Substitutions in a minibinder against a DUF2019 domain-containing protein

The target was a DUF2019 domain-containing protein from Bacillota.

Target sequence: MKNEIDKFVNACIEKGRFEELGDSKSGNKCYKIIRSVYEQLRDSGRLNELTTLLEHENPYVRLWASSYALQIVPKQAEETLEKLSAIKSVMAGFSAKITLQEWKKGNLKF

Starting minibinder: MDKKIIEKLKEILEDESNYYKFKEFLEEVEGEDVDDLRALVTPQYSSEEAIKRGKEEVKKLEEKLKQ

The predicted pose of the binder on its target:
């Protein structure tokens, strides 16, 4: 369902914005939406739909999509995370660096 | 591990609204000693979970310093 991907994208962008504003409460609400859409896609066998977002223009969308896509397309998701980690101007880059490190250690659990 | 780093982390973690400050500080800190704390800023955790777990990890670091 296209609507769920739109919800995921909007929530990722908003979470990034609220992070930069220091608004953890609003960011937490966005997280719940992001997580809920992920769970719906996972439970219905539709996680591959997140791969359409791996080259999205917004770095937070790429961060969340690649992180959740690691389990199905690890090579592509790792490449996205690697490119993101080089971006120093937004916190998504730092999160991507750590996410890739934790994935390589076998520590990520979604 | 610098004790000042632990004191700053405890200050930041007192308030859940400081999640962005937590991430920002962890990006600035060097060394492997805080790797378990950095792991909390991945997409697997909400900000609420990250702060809660962060308090536990700082307590472990403090105990290691006391030996």
């Amino acid at each position: 369902m296209k609507n769920e991907i739109d919800k995921f994208v909007n929530a990722c962008i908003e979470k990034g914005r609220f992070e930069e504003l220091g608004d953890s409460k609003s960011g937490n609400k966005c997280y719940k939406i992001i997580r809920s859409v992920y769970e719906q896609l996972r439970d219905s066998g539709r996680l591959n739909e997140l791969t359409t977002l791996l080259e999205h223009e917004n770095p937070y969308v790429r961060l969340w999509a690649s992180s959740y896509a690691l389990q199905i397309v690890p090579k592509q998701a790792e490449e996205t995370l690697e490119k993101l980690s080089a971006i120093k101007s937004v916190m998504a880059g730092f999160s991507a660096k750590i996410t890739l490190q934790e994935w390589k250690k076998g520590n990520l659990k979604f | 591990m610098d004790k000042k780093i632990i004191e700053k982390l405890k200050e930041i973690l007192e308030d859940e609204s400081n999640y962005y400050k937590f991430k920002e500080f962890l990006e600035e800190v060097e060394g492997e000693d805080v790797d378990d704390l950095r792991a909390l800023v991945t997409p697997q955790y909400s900000s609420e979970e990250a702060i809660k777990r962060g308090k536990e990890e700082v307590k472990k670091l403090e105990e290691k310093l006391k030996q």

All structures and outcomes described here were computed with a structural model, so they are plausible predictions that no measurement has verified.

Step 1. The starting binder, as the first incumbent, received E27K+R38K. Its E27, in helix 2, lay against target F94, and its R38, in helix 3, against target F94 and I98. The variant was predicted to bind more tightly and became the incumbent. K38 kept both of the arginine's partners, while K27 reached target M91 as well as F94. Elsewhere, binder Y20 picked up target F18, and binder L26 eased away from target F94. The long aliphatic stem of K27 may have covered this hydrophobic patch better than glutamate did, but neither substitution was tested alone, so the gain belonged to the pair.

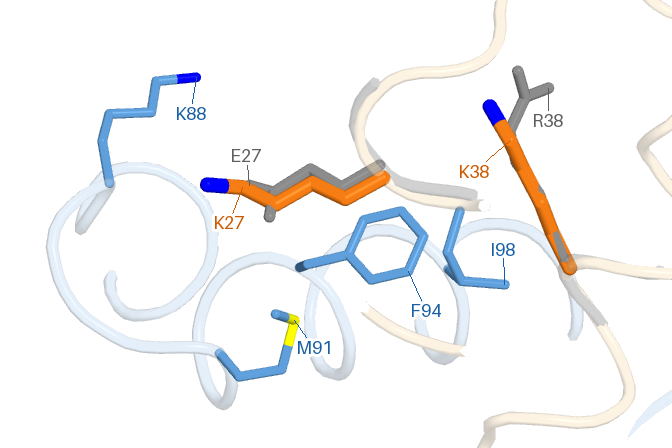
E27K+R38K, with old side chains in gray, new ones in orange, and target K88, M91, F94 and I98 in blue. Each close-up shows one of several predicted models, with close polar atoms joined by dashes; only those that persist from model to model count as bonds in the text.

Step 2. P43F changed the binder loop between helices 3 and 4, where the proline sat among target L63, W64, S67, T99 and F110. Tighter binding was predicted, and F43 joined K27 and K38 in the new incumbent. The phenylalanine gave up target L63, kept the other partners and added Y68 and L108, while its backbone hydrogen-bonded to target Y31. A large nonpolar ring probably filled this aromatic-lined pocket more completely than proline could. The gain came even though binder Y20 lost target F18 and binder R53 drew near the like charge of target K109.

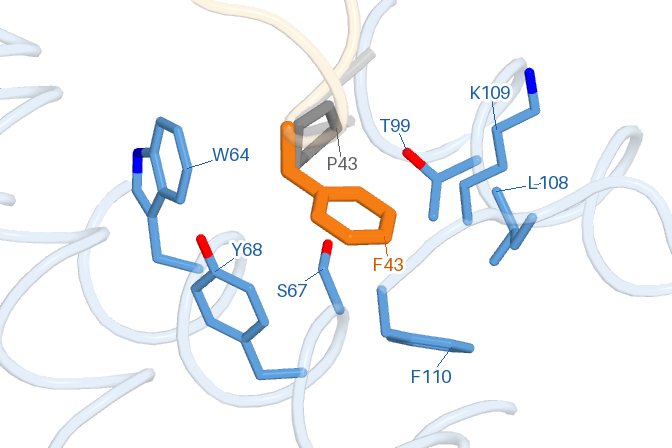
P43F among target W64, S67, Y68, T99, L108 and F110.

Step 3. E24W+K27W put two tryptophans on binder helix 2, where E24 had touched target M91 and K27 had touched M91 and F94. Predicted binding was about the same, and the incumbent stayed. Both tryptophans kept those partners and W27 added target V90, but binder K23 lost its contact with target F94. The patch apparently had room for large rings at these positions without rewarding them.

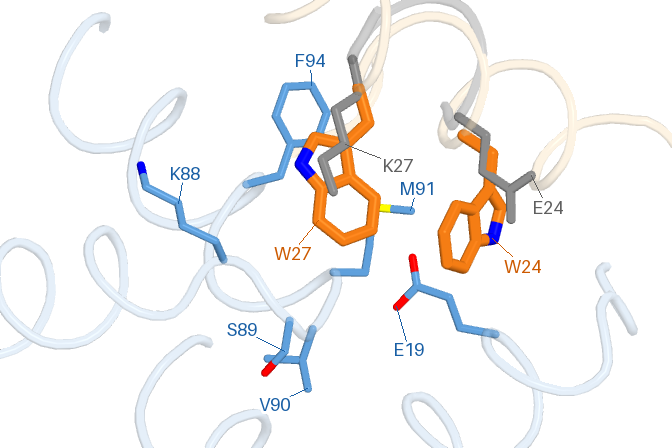
E24W+K27W beside target E19, V90, M91 and F94.

Step 4. In E24Q+L26W, the binder residues replaced were E24, resting on target M91, and L26, which only grazed target F94. This variant was predicted to bind far more weakly and was dropped. Q24 scarcely reached M91, and W26 settled against F94 while binder K23 and K38 both lost that target ring. The bulky indole may have disturbed the packing around F94, although this step could not separate the two substitutions.

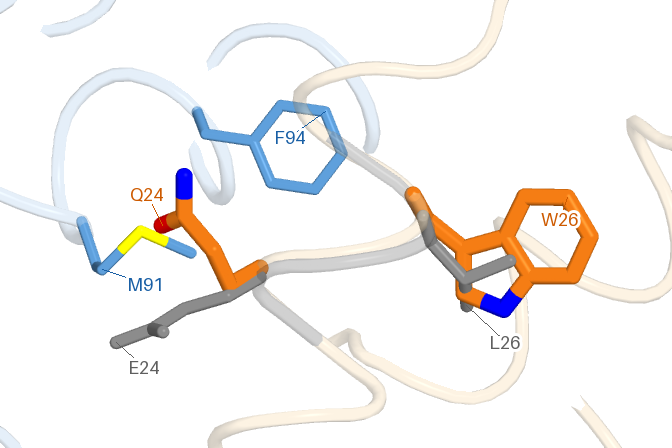
E24Q+L26W with target M91 and F94.

Step 5. Y20Q replaced a tyrosine in binder helix 2 that lay across target E19, G22, D23 and S24. The prediction was for much weaker binding. The binder could no longer be placed reliably on the target, so no contacts could be assigned to Q20. A flexible glutamine was perhaps a poor match for the short target loop that the flat ring had covered.

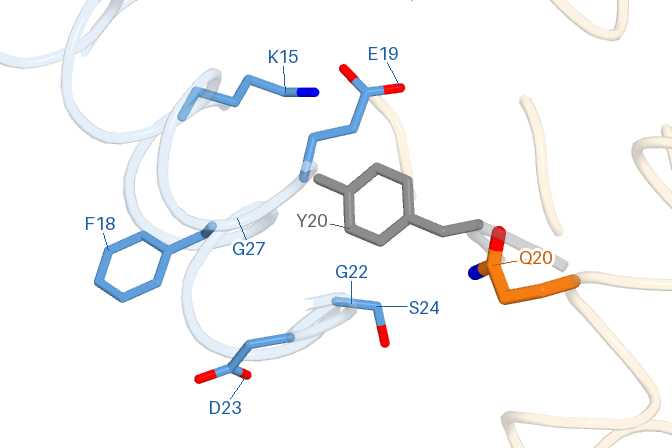
Y20Q superimposed on the incumbent's pose, near target E19, G22, D23 and S24.

Step 6. D35N+S46M altered binder D35, which formed a salt bridge from helix 3 to target K105, and binder loop residue S46, which sat against target Y31. The pair was predicted to bind far more weakly, and the modelled complex was too uncertain to interpret. Asparagine lacks the charge for that salt bridge, and methionine may have been too large beside Y31. Either or both could have been responsible.

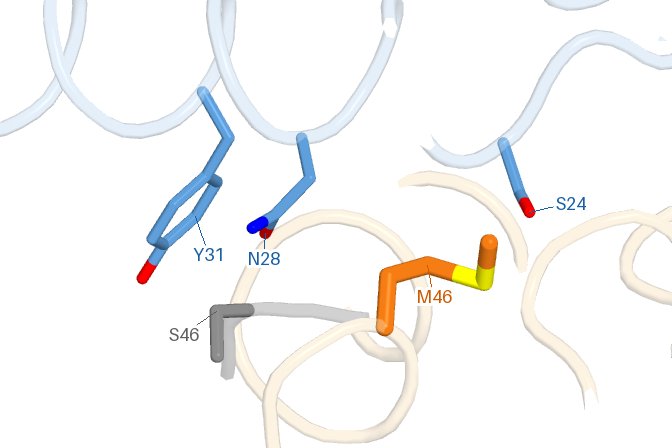
S46M overlaid on the incumbent's pose, with target S24, N28 and Y31.

Step 7. K38F put an aromatic ring on binder helix 3, where the lysine had leaned on target F94 and I98. It was predicted to bind more weakly and was not kept. F38 held only I98, although binder E30 gained a salt bridge to target K97 and binder S47 a backbone hydrogen bond to target N28. The rigid ring may have fitted this spot less comfortably than a flexible chain, despite its hydrophobic neighbours.

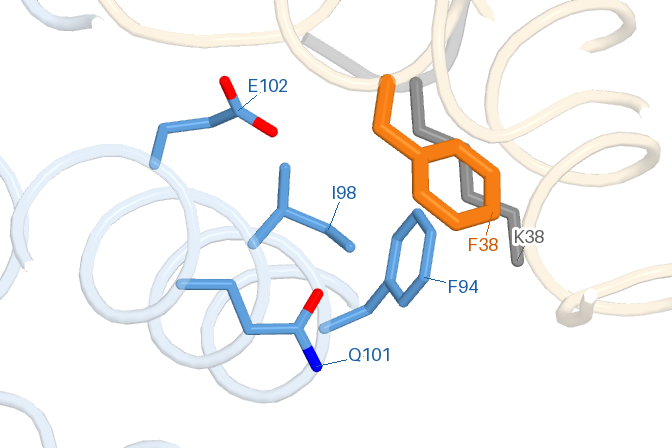
K38F facing target F94, I98, Q101 and E102.

Step 8. L26F changed only the binder leucine at the fringe of target F94. Binding was predicted to be far weaker than the incumbent's. F26 made fuller contact with F94, but binder K38 lost it, and binder S17 lost its backbone hydrogen bond to target S24. Separating binder R53 from target K109 did not compensate. As in step 4, a ring at position 26 seemed to win its own contact at the expense of others, and here it was enough alone to cause the loss.

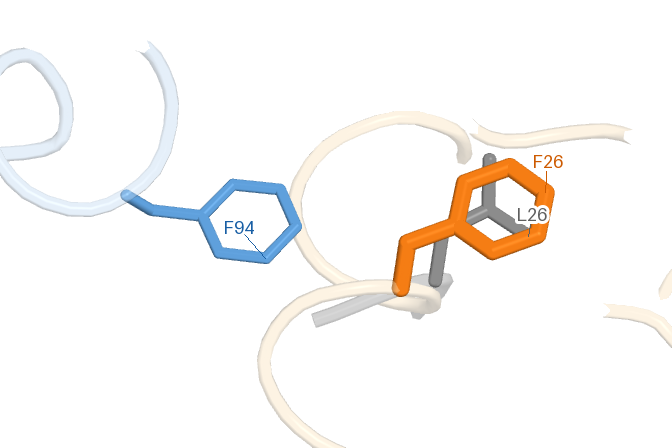
L26F next to target F94.

Step 9. E48R reversed a charge in binder helix 4, where the glutamate just brushed target N28. Predicted binding was essentially unchanged, so the incumbent was retained. R48 was equally peripheral, which probably explained why its charge mattered little. Binder R53 again moved away from target K109, with no evident benefit.

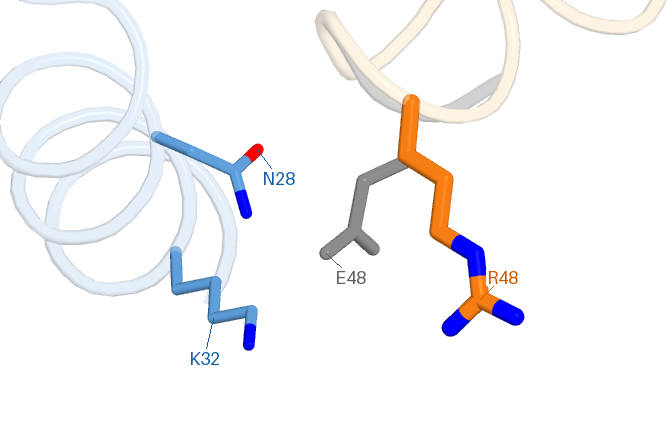
E48R near target N28 and K32.

Step 10. E24V+L26F revisited binder E24, on target M91, and binder L26, at the edge of target F94. The variant was predicted to bind much more weakly, with no trustworthy arrangement of the two chains. L26F had done comparable harm alone and was the likelier cause, leaving the effect of the valine unresolved.

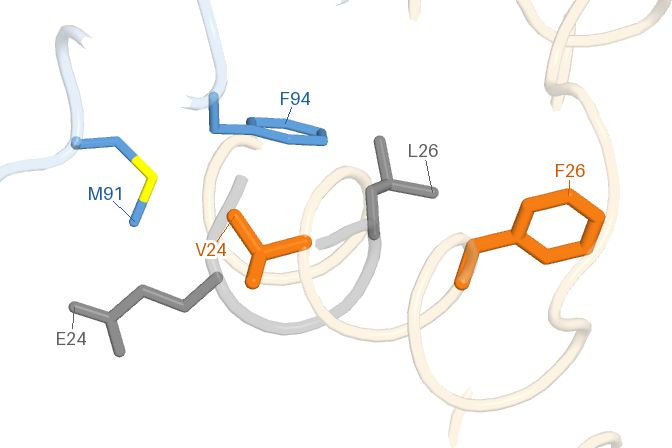
E24V+L26F laid onto the incumbent's pose, beside target M91 and F94.

Step 11. F43I+Y45W changed two binder loop residues. F43 had occupied the pocket of target W64, S67, Y68, T99, L108 and F110, whereas Y45 had only skimmed target Y31 and K109. Far weaker binding was predicted. I43 kept W64, S67 and Y68 but lost the rest of the pocket and the backbone hydrogen bond to target Y31, while W45 hardly touched Y31. New contacts from binder Q44 to target K109 and from binder S47 to target N28 did not offset this. An underfilled pocket was the probable reason, though a cost from W45 could not be excluded.

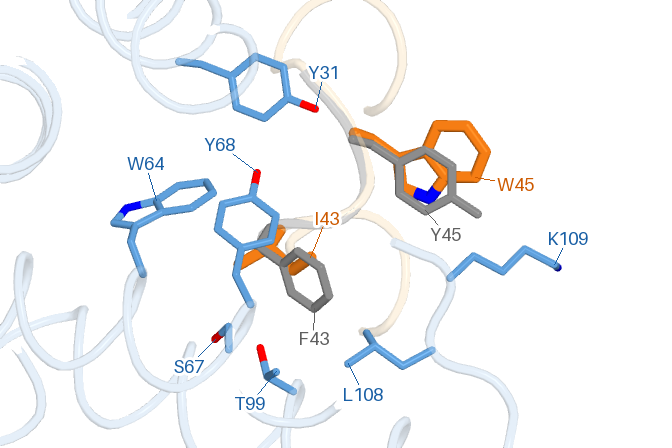
F43I+Y45W with target Y31, W64, S67, Y68, T99, L108 and K109.

Step 12. S17R+E24A replaced binder S17, a loop residue with a backbone hydrogen bond to target S24, and binder E24, on target M91. The variant was predicted to bind about as tightly as the incumbent and was not adopted. R17 preserved the hydrogen bond, presumably because it did not depend on the serine side chain. A24 nearly lost M91, suggesting that this contact contributed little.

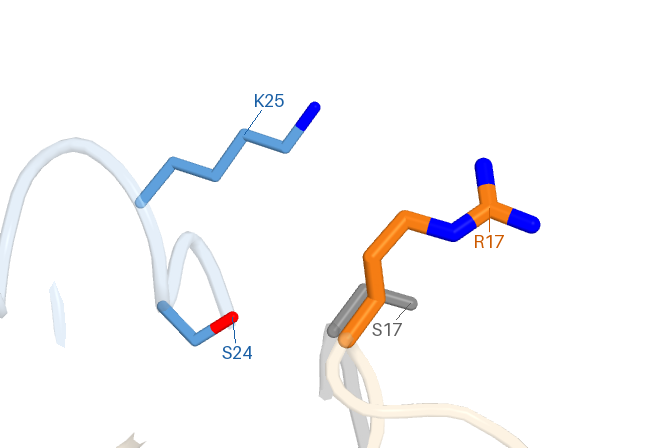
S17R alongside target S24 and K25.

Step 13. K27W, now alone, replaced the binder lysine lying over target M91 and F94. There was no appreciable change in predicted binding, and the incumbent stood. W27 kept both partners and added target V90, and binder Y20 gained a hydrogen bond to target K15. The lysine stem probably already supplied most of the useful nonpolar cover.

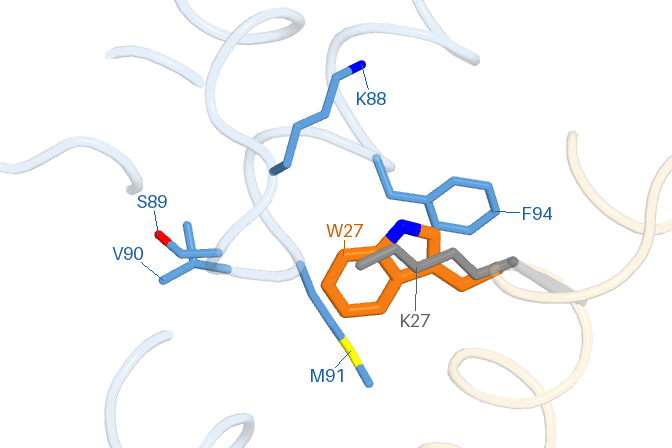
K27W with target K88, S89, V90, M91 and F94.

Step 14. K38N shortened and neutralized the binder side chain spanning target F94 and I98. Predicted binding held about level, and K38 was retained. N38 touched only I98, binder E30 formed a salt bridge to target K97, and binder R53 moved off target K109. Phenylalanine had likewise lost F94 and gained that bridge, so the contacts did not explain the different outcomes. Its greater bulk was one possible cause.

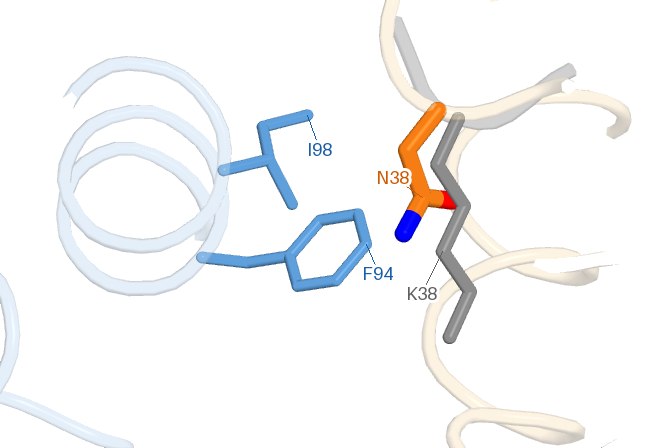
K38N beside target F94 and I98.

Step 15. E16A trimmed a binder loop glutamate that made only glancing contact with target S24. The variant was predicted to bind far more weakly, and its position on the target became uncertain. So slight a contact did not account for this. The glutamate may have mattered for the binder's own loop shape or charge balance.

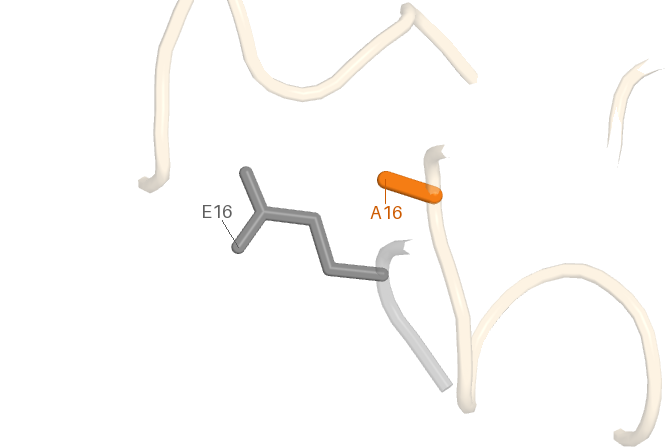
E16A superimposed on the incumbent's pose, with no target residue near enough to draw.

Step 16. Y20M exchanged the binder tyrosine covering target E19, G22, D23 and S24 for a flexible nonpolar chain. Much weaker binding was predicted, without a dependable binding geometry. Together with Y20Q, this suggested that a long, flexible side chain could not stand in for the ring, whether polar or hydrophobic.

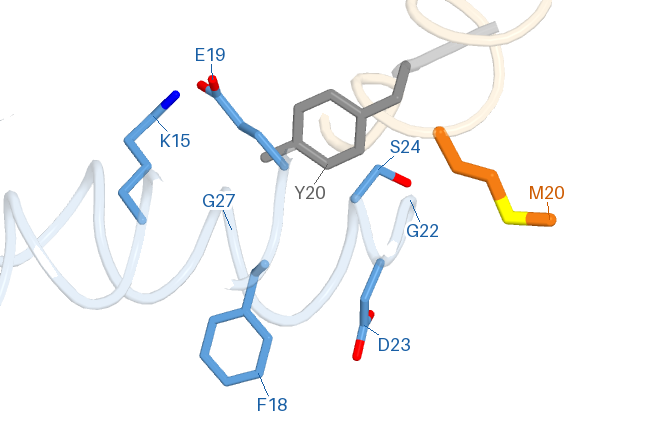
Y20M near target F18, E19, G22, D23 and S24.

Step 17. Y20N put a short amide in place of the same binder tyrosine, over target E19 and G22 through S24. It was predicted to bind about as well as the incumbent, which kept its place. N20 lay against target G22, hydrogen-bonded to that residue's backbone, and made a backbone hydrogen bond to target S24. These polar contacts plausibly made up for the lost ring, with a geometry that glutamine, one methylene longer, may have been unable to match.

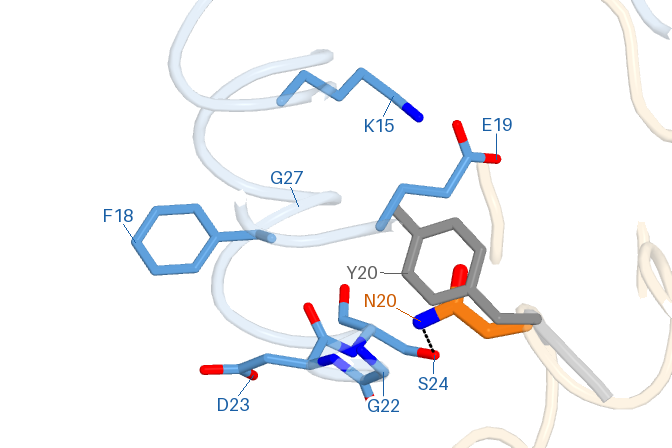
Y20N with target E19, G22, D23, S24 and G27.

Step 18. Y20D+F43P replaced binder Y20, beside target E19 and the G22 loop, and returned binder F43, in the pocket at target W64, to proline. The combination was predicted to bind far more weakly and was discarded. D20 touched target E19 and G22 and hydrogen-bonded to S24, but brought its negative charge close to that of E19. P43 regained target L63 while losing Y68, L108, F110 and the hydrogen bond to Y31, and binder K23 lost target F94. Given step 2, the proline probably cost something, and charge repulsion may have added to it.

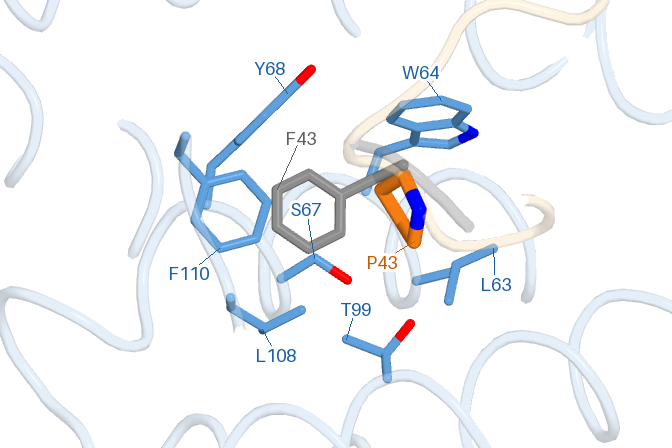
F43P among target L63, W64, S67, Y68, T99, L108 and F110.

The best design overall was the incumbent from step 2, carrying E27K+R38K+P43F. It was predicted to bind far more tightly than the starting binder, with a confidently modelled interface.

Final minibinder: MDKKIIEKLKEILEDESNYYKFKEFLKEVEGEDVDDLKALVTFQYSSEEAIKRGKEEVKKLEEKLKQ

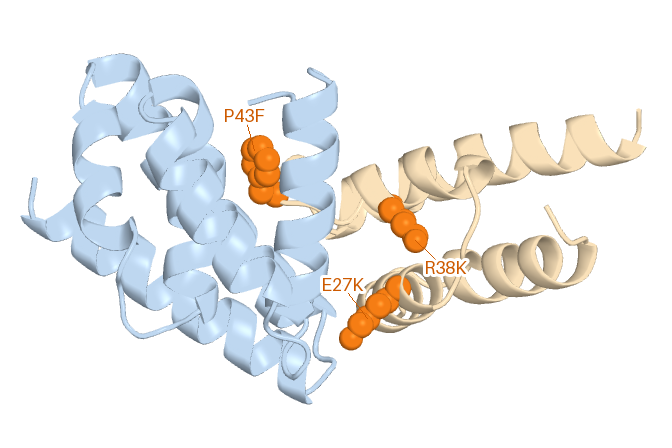
The final complex, with the target in pale blue, the binder in pale orange and the side chains from E27K+R38K+P43F as orange spheres.

The predictions most clearly favored phenylalanine at binder position 43, filling the pocket of target W64, S67, Y68, T99, L108 and F110, where proline and isoleucine reached less of the lining. On the target patch of M91, F94 and I98, they favored the aliphatic stems of binder K23, K27 and K38, with K23 also forming a salt bridge to target E19 and a hydrogen bond to target S95. Tryptophan at 27 and asparagine at 38 were tolerated without gain. Beside target G22, binder position 20 was best served by tyrosine or a hydrogen-bonding asparagine.

The predictions also favored keeping binder E16 and, less certainly because they were changed together, D35 opposite target K105 and the small S46 against target Y31. The binder accepted arginine at 17 or 48, and alanine or tryptophan at 24. The substitutions to avoid were aromatic rings at 26, phenylalanine at 38, and glutamine, methionine or probably an acidic side chain at 20.